# Nanobody substitutions against a polyhydroxyalkanoic acid system protein

A methionine, one of an adjacent pair on a short helix, marked the site studied on this polyhydroxyalkanoic acid system protein from Hymenobacteraceae. The binder was a 119-residue nanobody. All structures and effects on binding were computed with a predictive model, and none was measured.

Target sequence (possibly a single domain): MAKTLQYEGIKPEAFDQMKSKLKSFGLDLRENSGGFSEKGVSGKYNYSPENESLVLDELSVGFPASMMLSLDSLQQRMTEIVVQYGGRPKQ

Starting nanobody: QVKLEESGGGLVQAGRSLRLSCAASEHLDNFVAVGWFRQAPGKERESVAVINLYTGRTSYADSVKGRFTISRDNAKKTLYLQMNSLKPEDTAVYYCAAFTPENLLNPSWGQGTQVTVSS

Here is the predicted structure of the unmutated complex.
């Protein structure tokens, strides 16, 4: 099932640092918006520097990543990274 | 750094079998999962089979289900891929992969072993 996550309070410098952290995890987000697909993990993202907001949409975890990563644990990992860099989930 | 070394590849006629091995430099329990991937000429590397080392669950690409079996021998630090009923489309370099919690989508890779299936 696809999932949407919304975050706010992410300054542009923090988003750049978050991209480096995600790259070490294996997800390469090069621009402010786009898609990713790696080993069964897929999704779309849009970062607005003006609104300091990040939307992750159409998140999915399939084979082979589903053998070691659930959609819920991916969501938890993403939220932890956002909070680490000063952002927060949008209520 | 984890070192992985594949062996057992070769030239084989369609319909025959091969068994690939992957020797790891450390105990398999250090990983979350291990698996086999393959890359045919001009194509991207694709997943073949994965085993979760915490649960023992296995899963396979649809193209190999019923023909390929992943297994392991913890005492020998070795991962296996039994490939039965081989087809020419199984021709590829086969890679062993080890996944850790820190780099789940960026695993350690072996050097690869060539499997060529002739018709």
């Amino acid at each position: 099932m696809a999932k949407t996550l919304q975050y706010e309070g992410i300054k542009p410098e923090a988003f750049d640092q978050m991209k480096s952290k995600l790259k070490s995890f294996g997800l390469d987000l090069r621009e402010n918006s786009g898609g990713f697909s790696e080993k069964g993990v897929s999704g779309k993202y849009n970062y607005s520097p003006e609104n300091e907001s990040l939307v992750l949409d159409e998140l999915s975890v399939g084979f082979p990543a589903s053998m070691m990563l659930s959609l819920d644990s991916l969501q938890q990992r993403m939220t932890e990274i956002v909070v680490q860099y000063g952002g927060r989930p949008k209520q | 750094q984890v070192k992985l070394e594949e062996s057992g590849g070769g030239l084989v006629q369609a319909g025959r079998s091969l068994r690939l091995s992957c020797a790891a430099s450390e105990h398999l329990d250090n990983f979350v999962a291990v698996g086999w991937f393959r890359q045919a000429p001009g194509k991207e590397r694709e997943s073949v089979a994965v085993i979760n080392l915490y649960t023992g669950r296995t899963s396979y690409a649809d193209s190999v289900k019923g023909r390929f079996t992943i297994s392991r021998d913890n005492a020998k630090k070795t991962l296996y891929l039994q490939m039965n009923s081989l087809k020419p489309e199984d021709t590829a370099v086969y890679y062993c992969a080890a996944f850790t919690p820190e780099n789940l989508l960026n695993p350690s890779w072996g050097q690869g072993t060539q499997v060529t299936v002739s018709s």

Numbering is sequential along each chain and follows no antibody scheme. In the starting model, CDR2 and nearby framework residues covered target Phe63, Pro64 and Met67, while CDR3 lay across target Phe25, Lys39 and Met68. Each mutant below was made from the best design so far and compared with it. Substituted positions are always the nanobody's.

## 1. Positions 33 and 101

The first mutant changed alanine 33 to glycine in CDR1 and proline 101 to arginine in CDR3. The old residues only grazed target Met68 and Arg77, respectively. Predicted affinity increased, and both substitutions were carried forward.

Arg101 formed a backbone hydrogen bond with target Arg77 despite their like charges. Nanobody Val32 also settled against target Met68, and Leu105 against target Glu38. Added flexibility may have helped the loops fit, though neither substitution was tested alone.

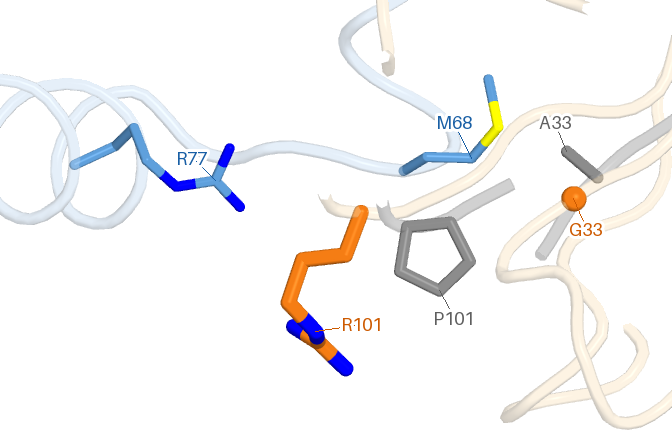
Proline 101 to arginine and alanine 33 to glycine, with old side chains gray, new ones orange, and target Met68 and Arg77 blue. These views use one predicted model apiece and draw its polar contacts as dashes; some don't hold up in repeat predictions, and the text doesn't count them.

## 2. Positions 52, 57 and 104

This mutant combined asparagine 52 to leucine and arginine 57 to tyrosine in CDR2 with leucine 104 to alanine in CDR3. Asn52 had hydrogen-bonded to the backbone of target Met67, which Arg57 brushed, and Leu104 had rested on target Phe25, Met68 and Leu69.

The modelled grip loosened sharply, and no reliable pose emerged. Leucine's side chain cannot hydrogen-bond and alanine covers little surface, so either loss could have contributed.

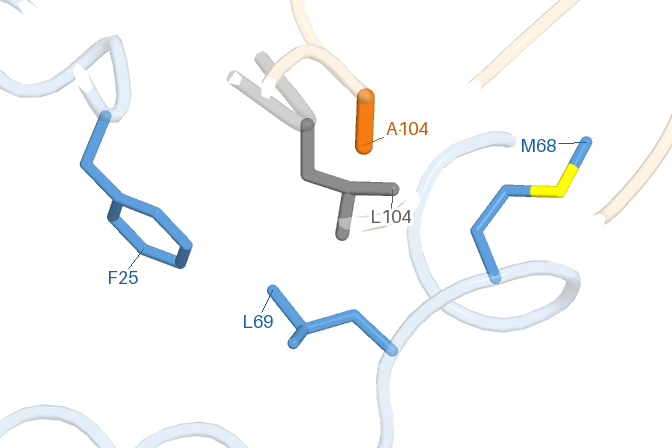
Leucine 104 to alanine, beside target Phe25, Met68 and Leu69.

## 3. Positions 103 and 106

CDR3 received asparagine 103 to threonine and asparagine 106 to glutamine. Asn103 had skimmed target Ser24 and Phe25, and Asn106 had shared a backbone hydrogen bond with that phenylalanine. With these substitutions, the target was predicted to be held about equally tightly, so they were not kept.

Thr103 stayed peripheral, while Gln106 bonded to the backbone of target Lys23 and Ser24 and leaned on Gly26. One polar arrangement apparently replaced another of similar worth.

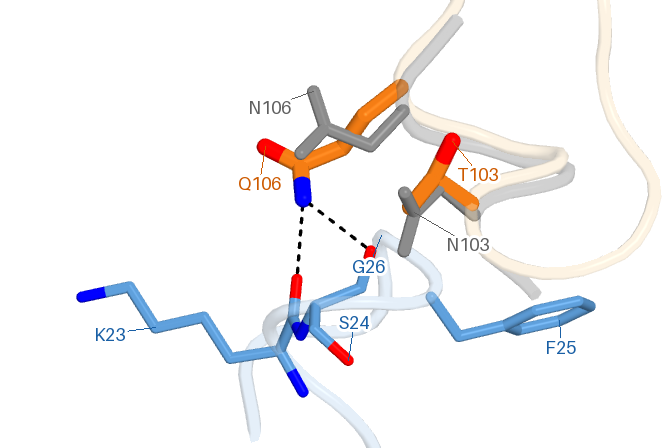
Asparagine 106 to glutamine and asparagine 103 to threonine, near target Lys23, Ser24, Phe25 and Gly26.

## 4. Positions 52, 101 and 102

The substitutions were asparagine 52 to tryptophan, arginine 101 to tryptophan and glutamate 102 to tryptophan. The old residues had made, respectively, hydrogen bonds with target Met67 and Arg77 and a salt bridge with target Lys21.

Predicted affinity fell steeply, and the nanobody could not be placed with confidence. The bulky rings probably crowded places that had suited polar side chains.

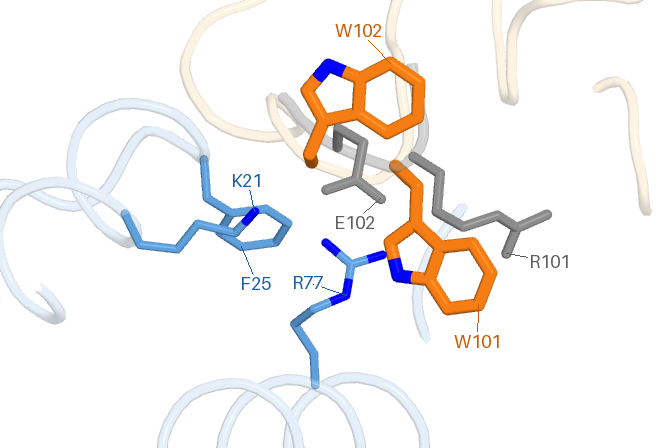
Arginine 101 to tryptophan and glutamate 102 to tryptophan, overlaid on the earlier pose near target Lys21, Phe25 and Arg77.

## 5. Positions 30, 101 and 102

Asparagine 30 to serine, at a CDR1 position without steady contact, accompanied arginine 101 to serine and glutamate 102 to tyrosine. Arg101 had bonded with target Arg77, and Glu102 had paired with target Lys21. The computed grip loosened.

Ser101 preserved the backbone bond, but Tyr102 could not form the salt bridge, and nanobody Asn106 lost its bond to target Phe25. These losses plausibly outweighed any relief from charge repulsion.

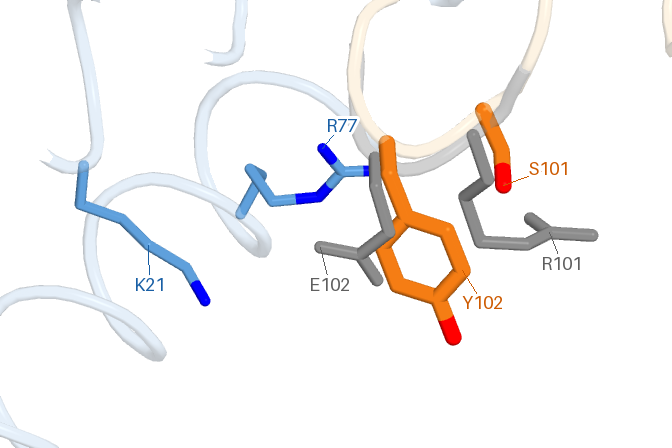
Arginine 101 to serine and glutamate 102 to tyrosine, with target Lys21 and Arg77.

## 6. Positions 50 and 99

This mutant carried valine 50 to threonine in CDR2 and phenylalanine 99 to tyrosine in CDR3. The old side chains had lain against target Met67 and Met68, respectively.

Had the pair been adopted, the predicted hold would have been far weaker, and the pose was uncertain. Each added a hydroxyl beside a nonpolar methionine, where burial without a bonding partner may have been costly.

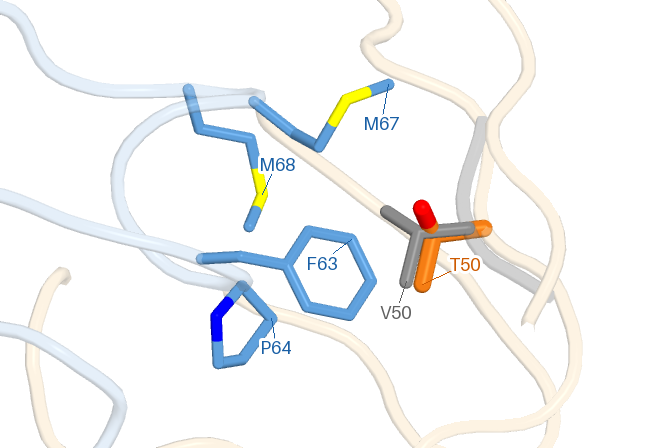
Valine 50 to threonine, superimposed on the earlier pose beside target Phe63, Pro64, Met67 and Met68.

## 7. Positions 34 and 59

Valine 34 to alanine in CDR1 was paired with serine 59 to arginine in CDR2. Val34 had no steady target contact, whereas Ser59 touched target Phe63 and Met67. Predicted affinity rose, and this mutant became the best design so far.

Arg59 kept the same partners, and nanobody Arg57 now packed against target Met67. Arginine's long stem may have covered this patch better, although an indirect effect of Ala34 remained possible.

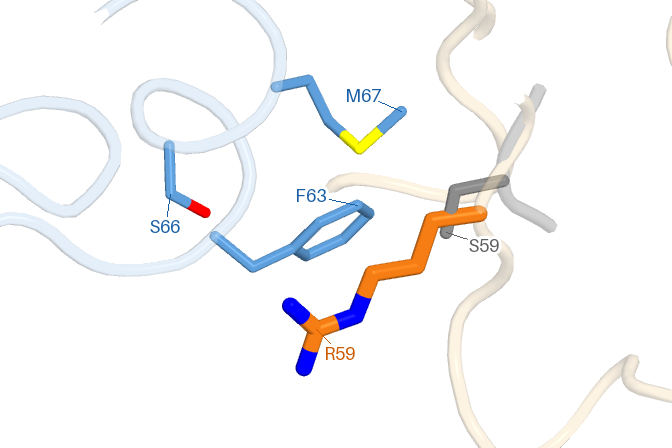
Serine 59 to arginine, next to target Phe63, Ser66 and Met67.

## 8. Positions 32, 55 and 103

The substitutions were valine 32 to isoleucine in CDR1, threonine 55 to serine in CDR2 and asparagine 103 to arginine in CDR3. Val32 had pressed on target Met68, Thr55 had no steady contact, and Asn103 had grazed target Ser24 and Phe25. The modelled grip tightened, and all three were carried forward.

The contacts stayed the same and did not explain the gain. Isoleucine's extra carbon may have filled space beside the methionine.

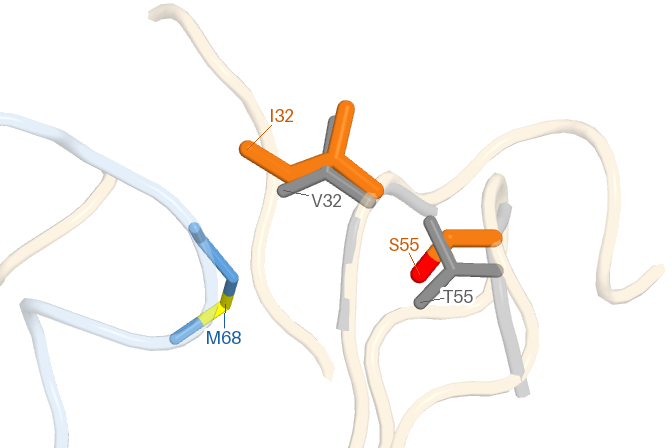
Valine 32 to isoleucine and threonine 55 to serine, with target Met68.

## 9. Positions 32 and 33

CDR1 received isoleucine 32 to proline and glycine 33 to aspartate. Ile32 had rested on target Met68, and Gly33 had lightly touched it.

The target was predicted to be held much more weakly, with no dependable pose. Proline may have distorted the loop, while aspartate brought charge toward a nonpolar surface.

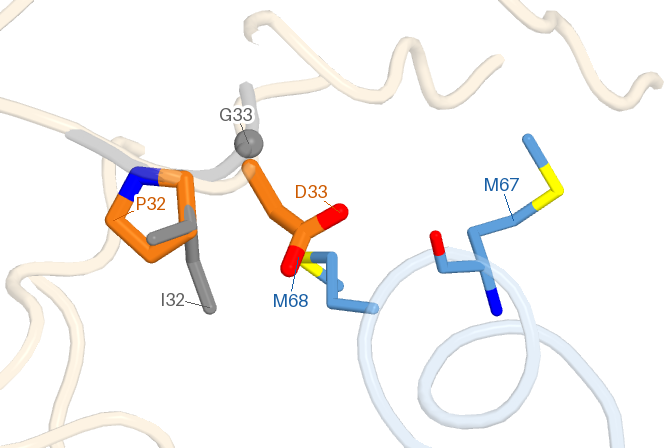
Glycine 33 to aspartate and isoleucine 32 to proline, laid over the earlier pose near target Met67 and Met68.

## 10. Positions 101 and 105

Arginine 101 to asparagine came with leucine 105 to histidine. Arg101 had bonded with target Arg77. Leu105 had nestled among target Phe25, Gly26, Leu27, Glu38 and Val41, its backbone bonding to Phe25 and Lys39.

Computed affinity dropped greatly, leaving the pose unresolved. A polar ring probably suited leucine's largely hydrophobic pocket poorly, though Asn101 may have contributed.

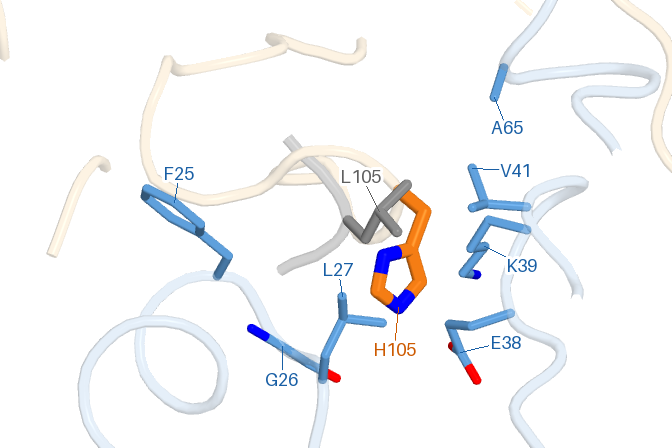
Leucine 105 to histidine, among target Phe25, Leu27, Glu38, Lys39 and Val41.

## 11. Positions 58 and 107

This mutant joined threonine 58 to serine in CDR2 with proline 107 to phenylalanine in CDR3. Thr58 had brushed target Met67, and Pro107 had sat against target Lys39. The predicted grip loosened greatly.

Both positions kept their partners, but nanobody Leu104 left target Met68 and Leu69 for Arg77. Leu105 also lost its packing on target Phe25, which nanobody Asn106 took up. Proline had likely held the loop in shape.

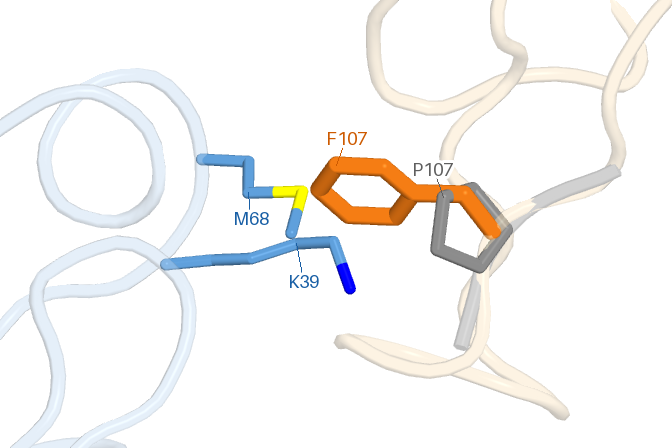
Proline 107 to phenylalanine, with target Lys39 and Met68.

## 12. Positions 32, 103 and 107

The substitutions were isoleucine 32 to tyrosine, arginine 103 to lysine and proline 107 to alanine. The old residues had met target Met68, the edge of Ser24 and Phe25, and Lys39, respectively.

Adopting them would have left a far weaker predicted hold, and no convincing pose was found. Tyrosine may have been too large, or CDR3 too flexible without its proline.

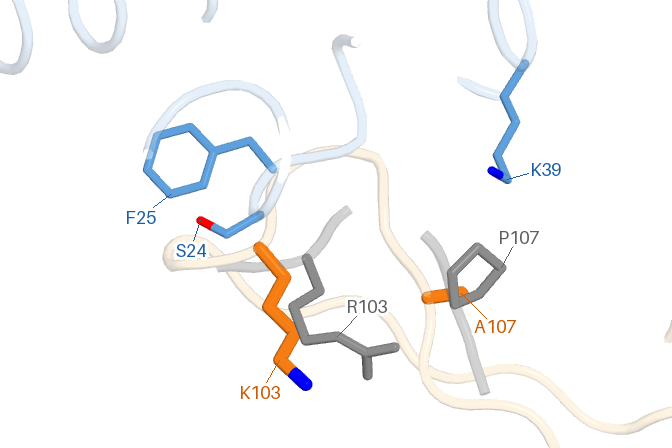
Arginine 103 to lysine and proline 107 to alanine, near target Ser24, Phe25 and Lys39.

## 13. Positions 99, 101 and 103

CDR3 received phenylalanine 99 to methionine, arginine 101 to tyrosine and arginine 103 to threonine. Phe99 had covered target Met68, Arg101 had bonded with target Arg77, and Arg103 had skimmed target Ser24 and Phe25.

Predicted affinity decreased sharply, without a trustworthy pose. Threonine 103 had been tolerated in mutant 3, so suspicion fell more on the lost ring at 99 or the added ring at 101.

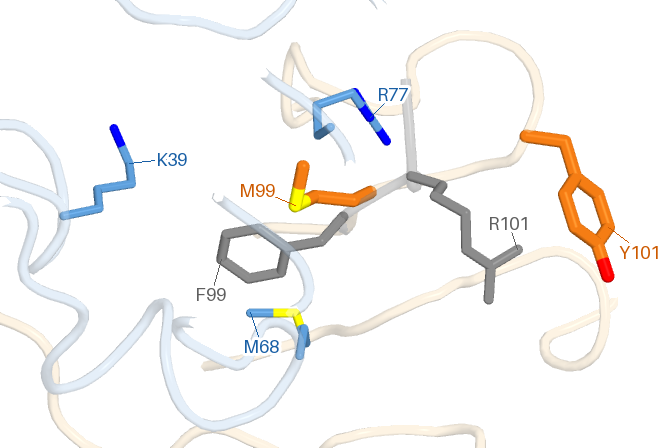
Arginine 101 to tyrosine and phenylalanine 99 to methionine, overlaid on the earlier pose with target Lys39, Met68 and Arg77.

## 14. Positions 99 and 105

Phenylalanine 99 to serine was combined with leucine 105 to valine. Phe99 had lain on target Met68, and Leu105 had filled the pocket between target Phe25 and Val41.

The modelled grip became far looser, and the placement unreliable. Shrinking both side chains probably left hydrophobic surface uncovered.

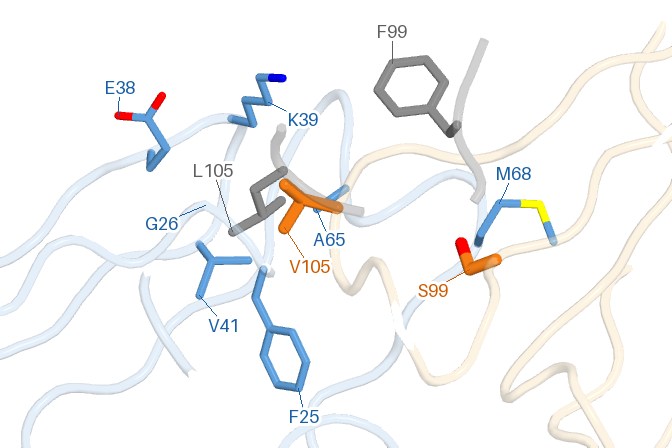
Leucine 105 to valine and phenylalanine 99 to serine, near target Phe25, Val41 and Met68.

## 15. Positions 59 and 102

This mutant carried arginine 59 to isoleucine and glutamate 102 to histidine. Arg59 had covered target Phe63 and Met67, while Glu102 by then only grazed target Ser24, Phe25 and Arg77. The target was predicted to be held far more weakly.

The new residues touched the same partners, leaving the drop unexplained by contacts. Losing a negative charge near target Arg77 was one possibility.

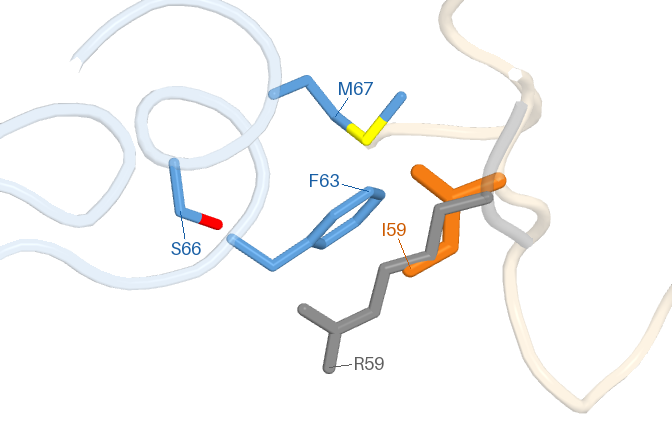
Arginine 59 to isoleucine, beside target Phe63, Ser66 and Met67.

## 16. Positions 101, 104 and 105

The substitutions were arginine 101 to lysine, leucine 104 to phenylalanine and leucine 105 to glutamine. Arg101 had bonded with target Arg77, and the leucines had flanked target Phe25, reaching Leu69 and Val41, respectively.

Computed affinity fell greatly, and no pose was credible. Glutamine likely brought unwanted polarity into the pocket, and phenylalanine may have crowded its surroundings.

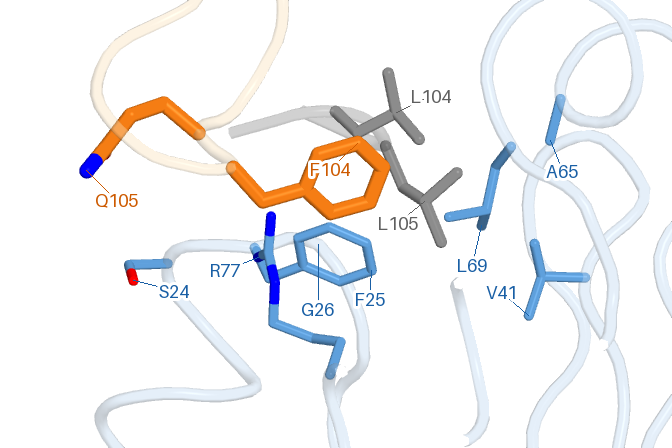
Leucine 105 to glutamine and leucine 104 to phenylalanine, set on the earlier pose near target Phe25, Val41 and Leu69.

## 17. Positions 59, 101 and 104

Arginine 59 to serine accompanied arginine 101 to serine and leucine 104 to alanine. The old residues had engaged target Phe63 and Met67, Arg77, and the cluster of Phe25, Met68 and Leu69, respectively. The predicted grip loosened.

Ser59 kept its partners, but Ser101 lost the hydrogen bond and Ala104 no longer reached target Met68. A new salt bridge from nanobody Glu102 to target Arg77 apparently did not compensate. The surviving pose suggested that Ala104 alone had not undone mutant 2.

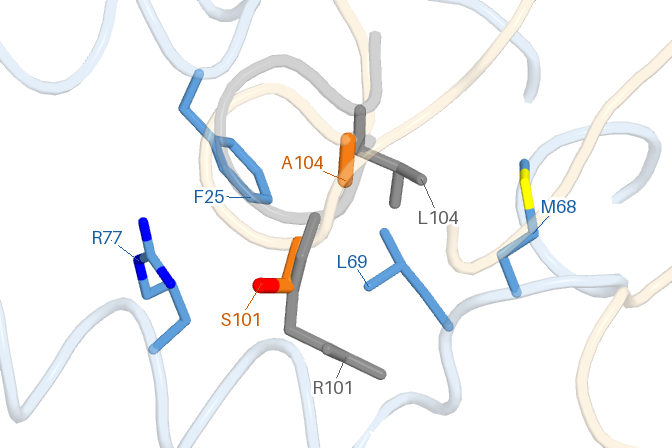
Leucine 104 to alanine and arginine 101 to serine, with target Phe25, Met68, Leu69 and Arg77.

## 18. Positions 50, 57 and 103

This mutant combined valine 50 to arginine, arginine 57 to phenylalanine and arginine 103 to lysine. Val50 had packed against target Phe63 and Met67, Arg57 had lain on that methionine, and Arg103 had brushed target Ser24 and Phe25.

With these changes the predicted hold was much weaker, and the pose indeterminate. A long, charged side chain probably could not fit valine's nonpolar niche.

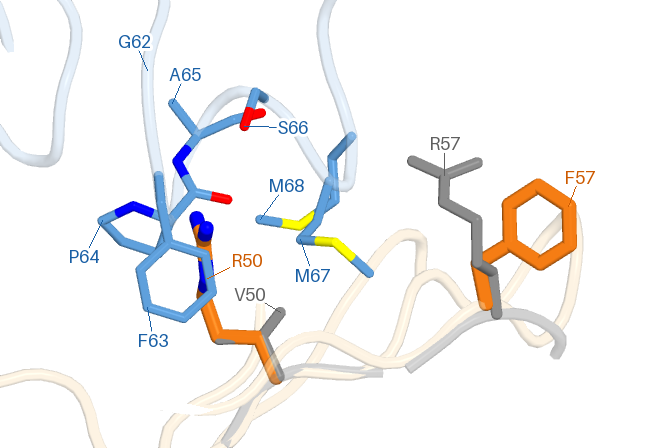
Valine 50 to arginine and arginine 57 to phenylalanine, superimposed on the earlier pose near target Phe63, Pro64 and Met67.

## 19. Positions 99 and 105

Phenylalanine 99 to tyrosine was paired with leucine 105 to tryptophan. Phe99 had rested on target Met68, and Leu105 had occupied its pocket, bonded to target Phe25 and Lys39. Predicted affinity decreased greatly.

Tyr99 stayed on the methionine. Trp105 reached target Ala65, Leu69 and Leu74 and bonded to the backbone of Glu38, but both original backbone bonds disappeared. Nanobody Leu104 also shifted from target Met68 toward Arg77, suggesting that the larger ring displaced the loop.

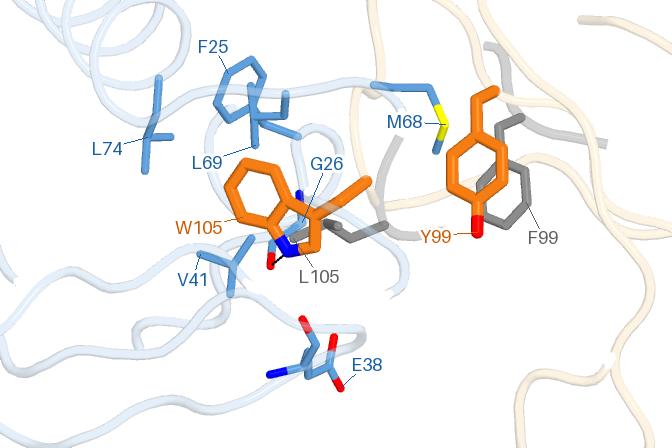
Leucine 105 to tryptophan and phenylalanine 99 to tyrosine, among target Phe25, Glu38, Val41, Met68, Leu69 and Leu74.

## The resulting design

The best design overall was mutant 8, carrying Ile32, Gly33, Ala34, Ser55, Arg59, Arg101 and Arg103. Its interface was modelled confidently, and its predicted binding was far stronger than that of the start.

Final sequence: QVKLEESGGGLVQAGRSLRLSCAASEHLDNFIGAGWFRQAPGKERESVAVINLYSGRTRYADSVKGRFTISRDNAKKTLYLQMNSLKPEDTAVYYCAAFTRERLLNPSWGQGTQVTVSS

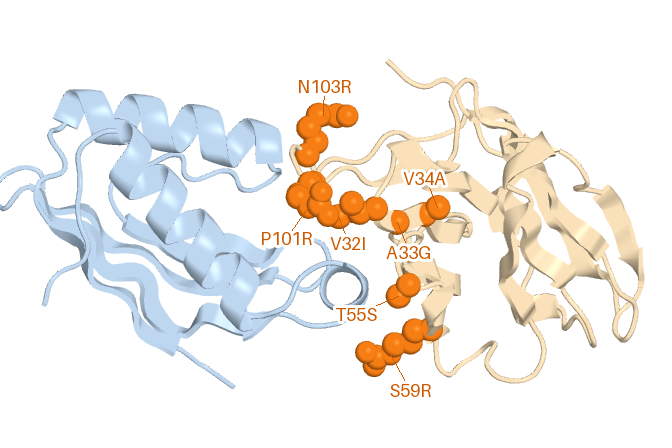
The final complex, with the target pale blue, the nanobody pale orange and side chains that differ from the start as orange spheres.

## What the predictions favored

The predictions favored close nonpolar cover of the target's methionines. Nanobody Ile32, Phe99 and Leu104 surrounded target Met68, while Val50, Arg57 and Arg59 covered target Met67 and Asn52 bonded to its backbone. Nanobody framework residues Phe37 and Ser47 met target Pro64, and Trp109 met target Lys39.

In CDR3, the models preferred a medium-sized hydrophobic residue, leucine, at 105, with its backbone bonded to target Phe25 and Lys39. They also favored proline at 107 and arginine at 101, bonded with target Arg77. Positions 103 and 106 tolerated an exchange of polar residues.

The predictions argued against polarity or charge at nanobody position 50, and against replacing Asn52, Phe99, Leu105 or Pro107. Because substitutions always came in groups, these preferences for single positions remained inferences.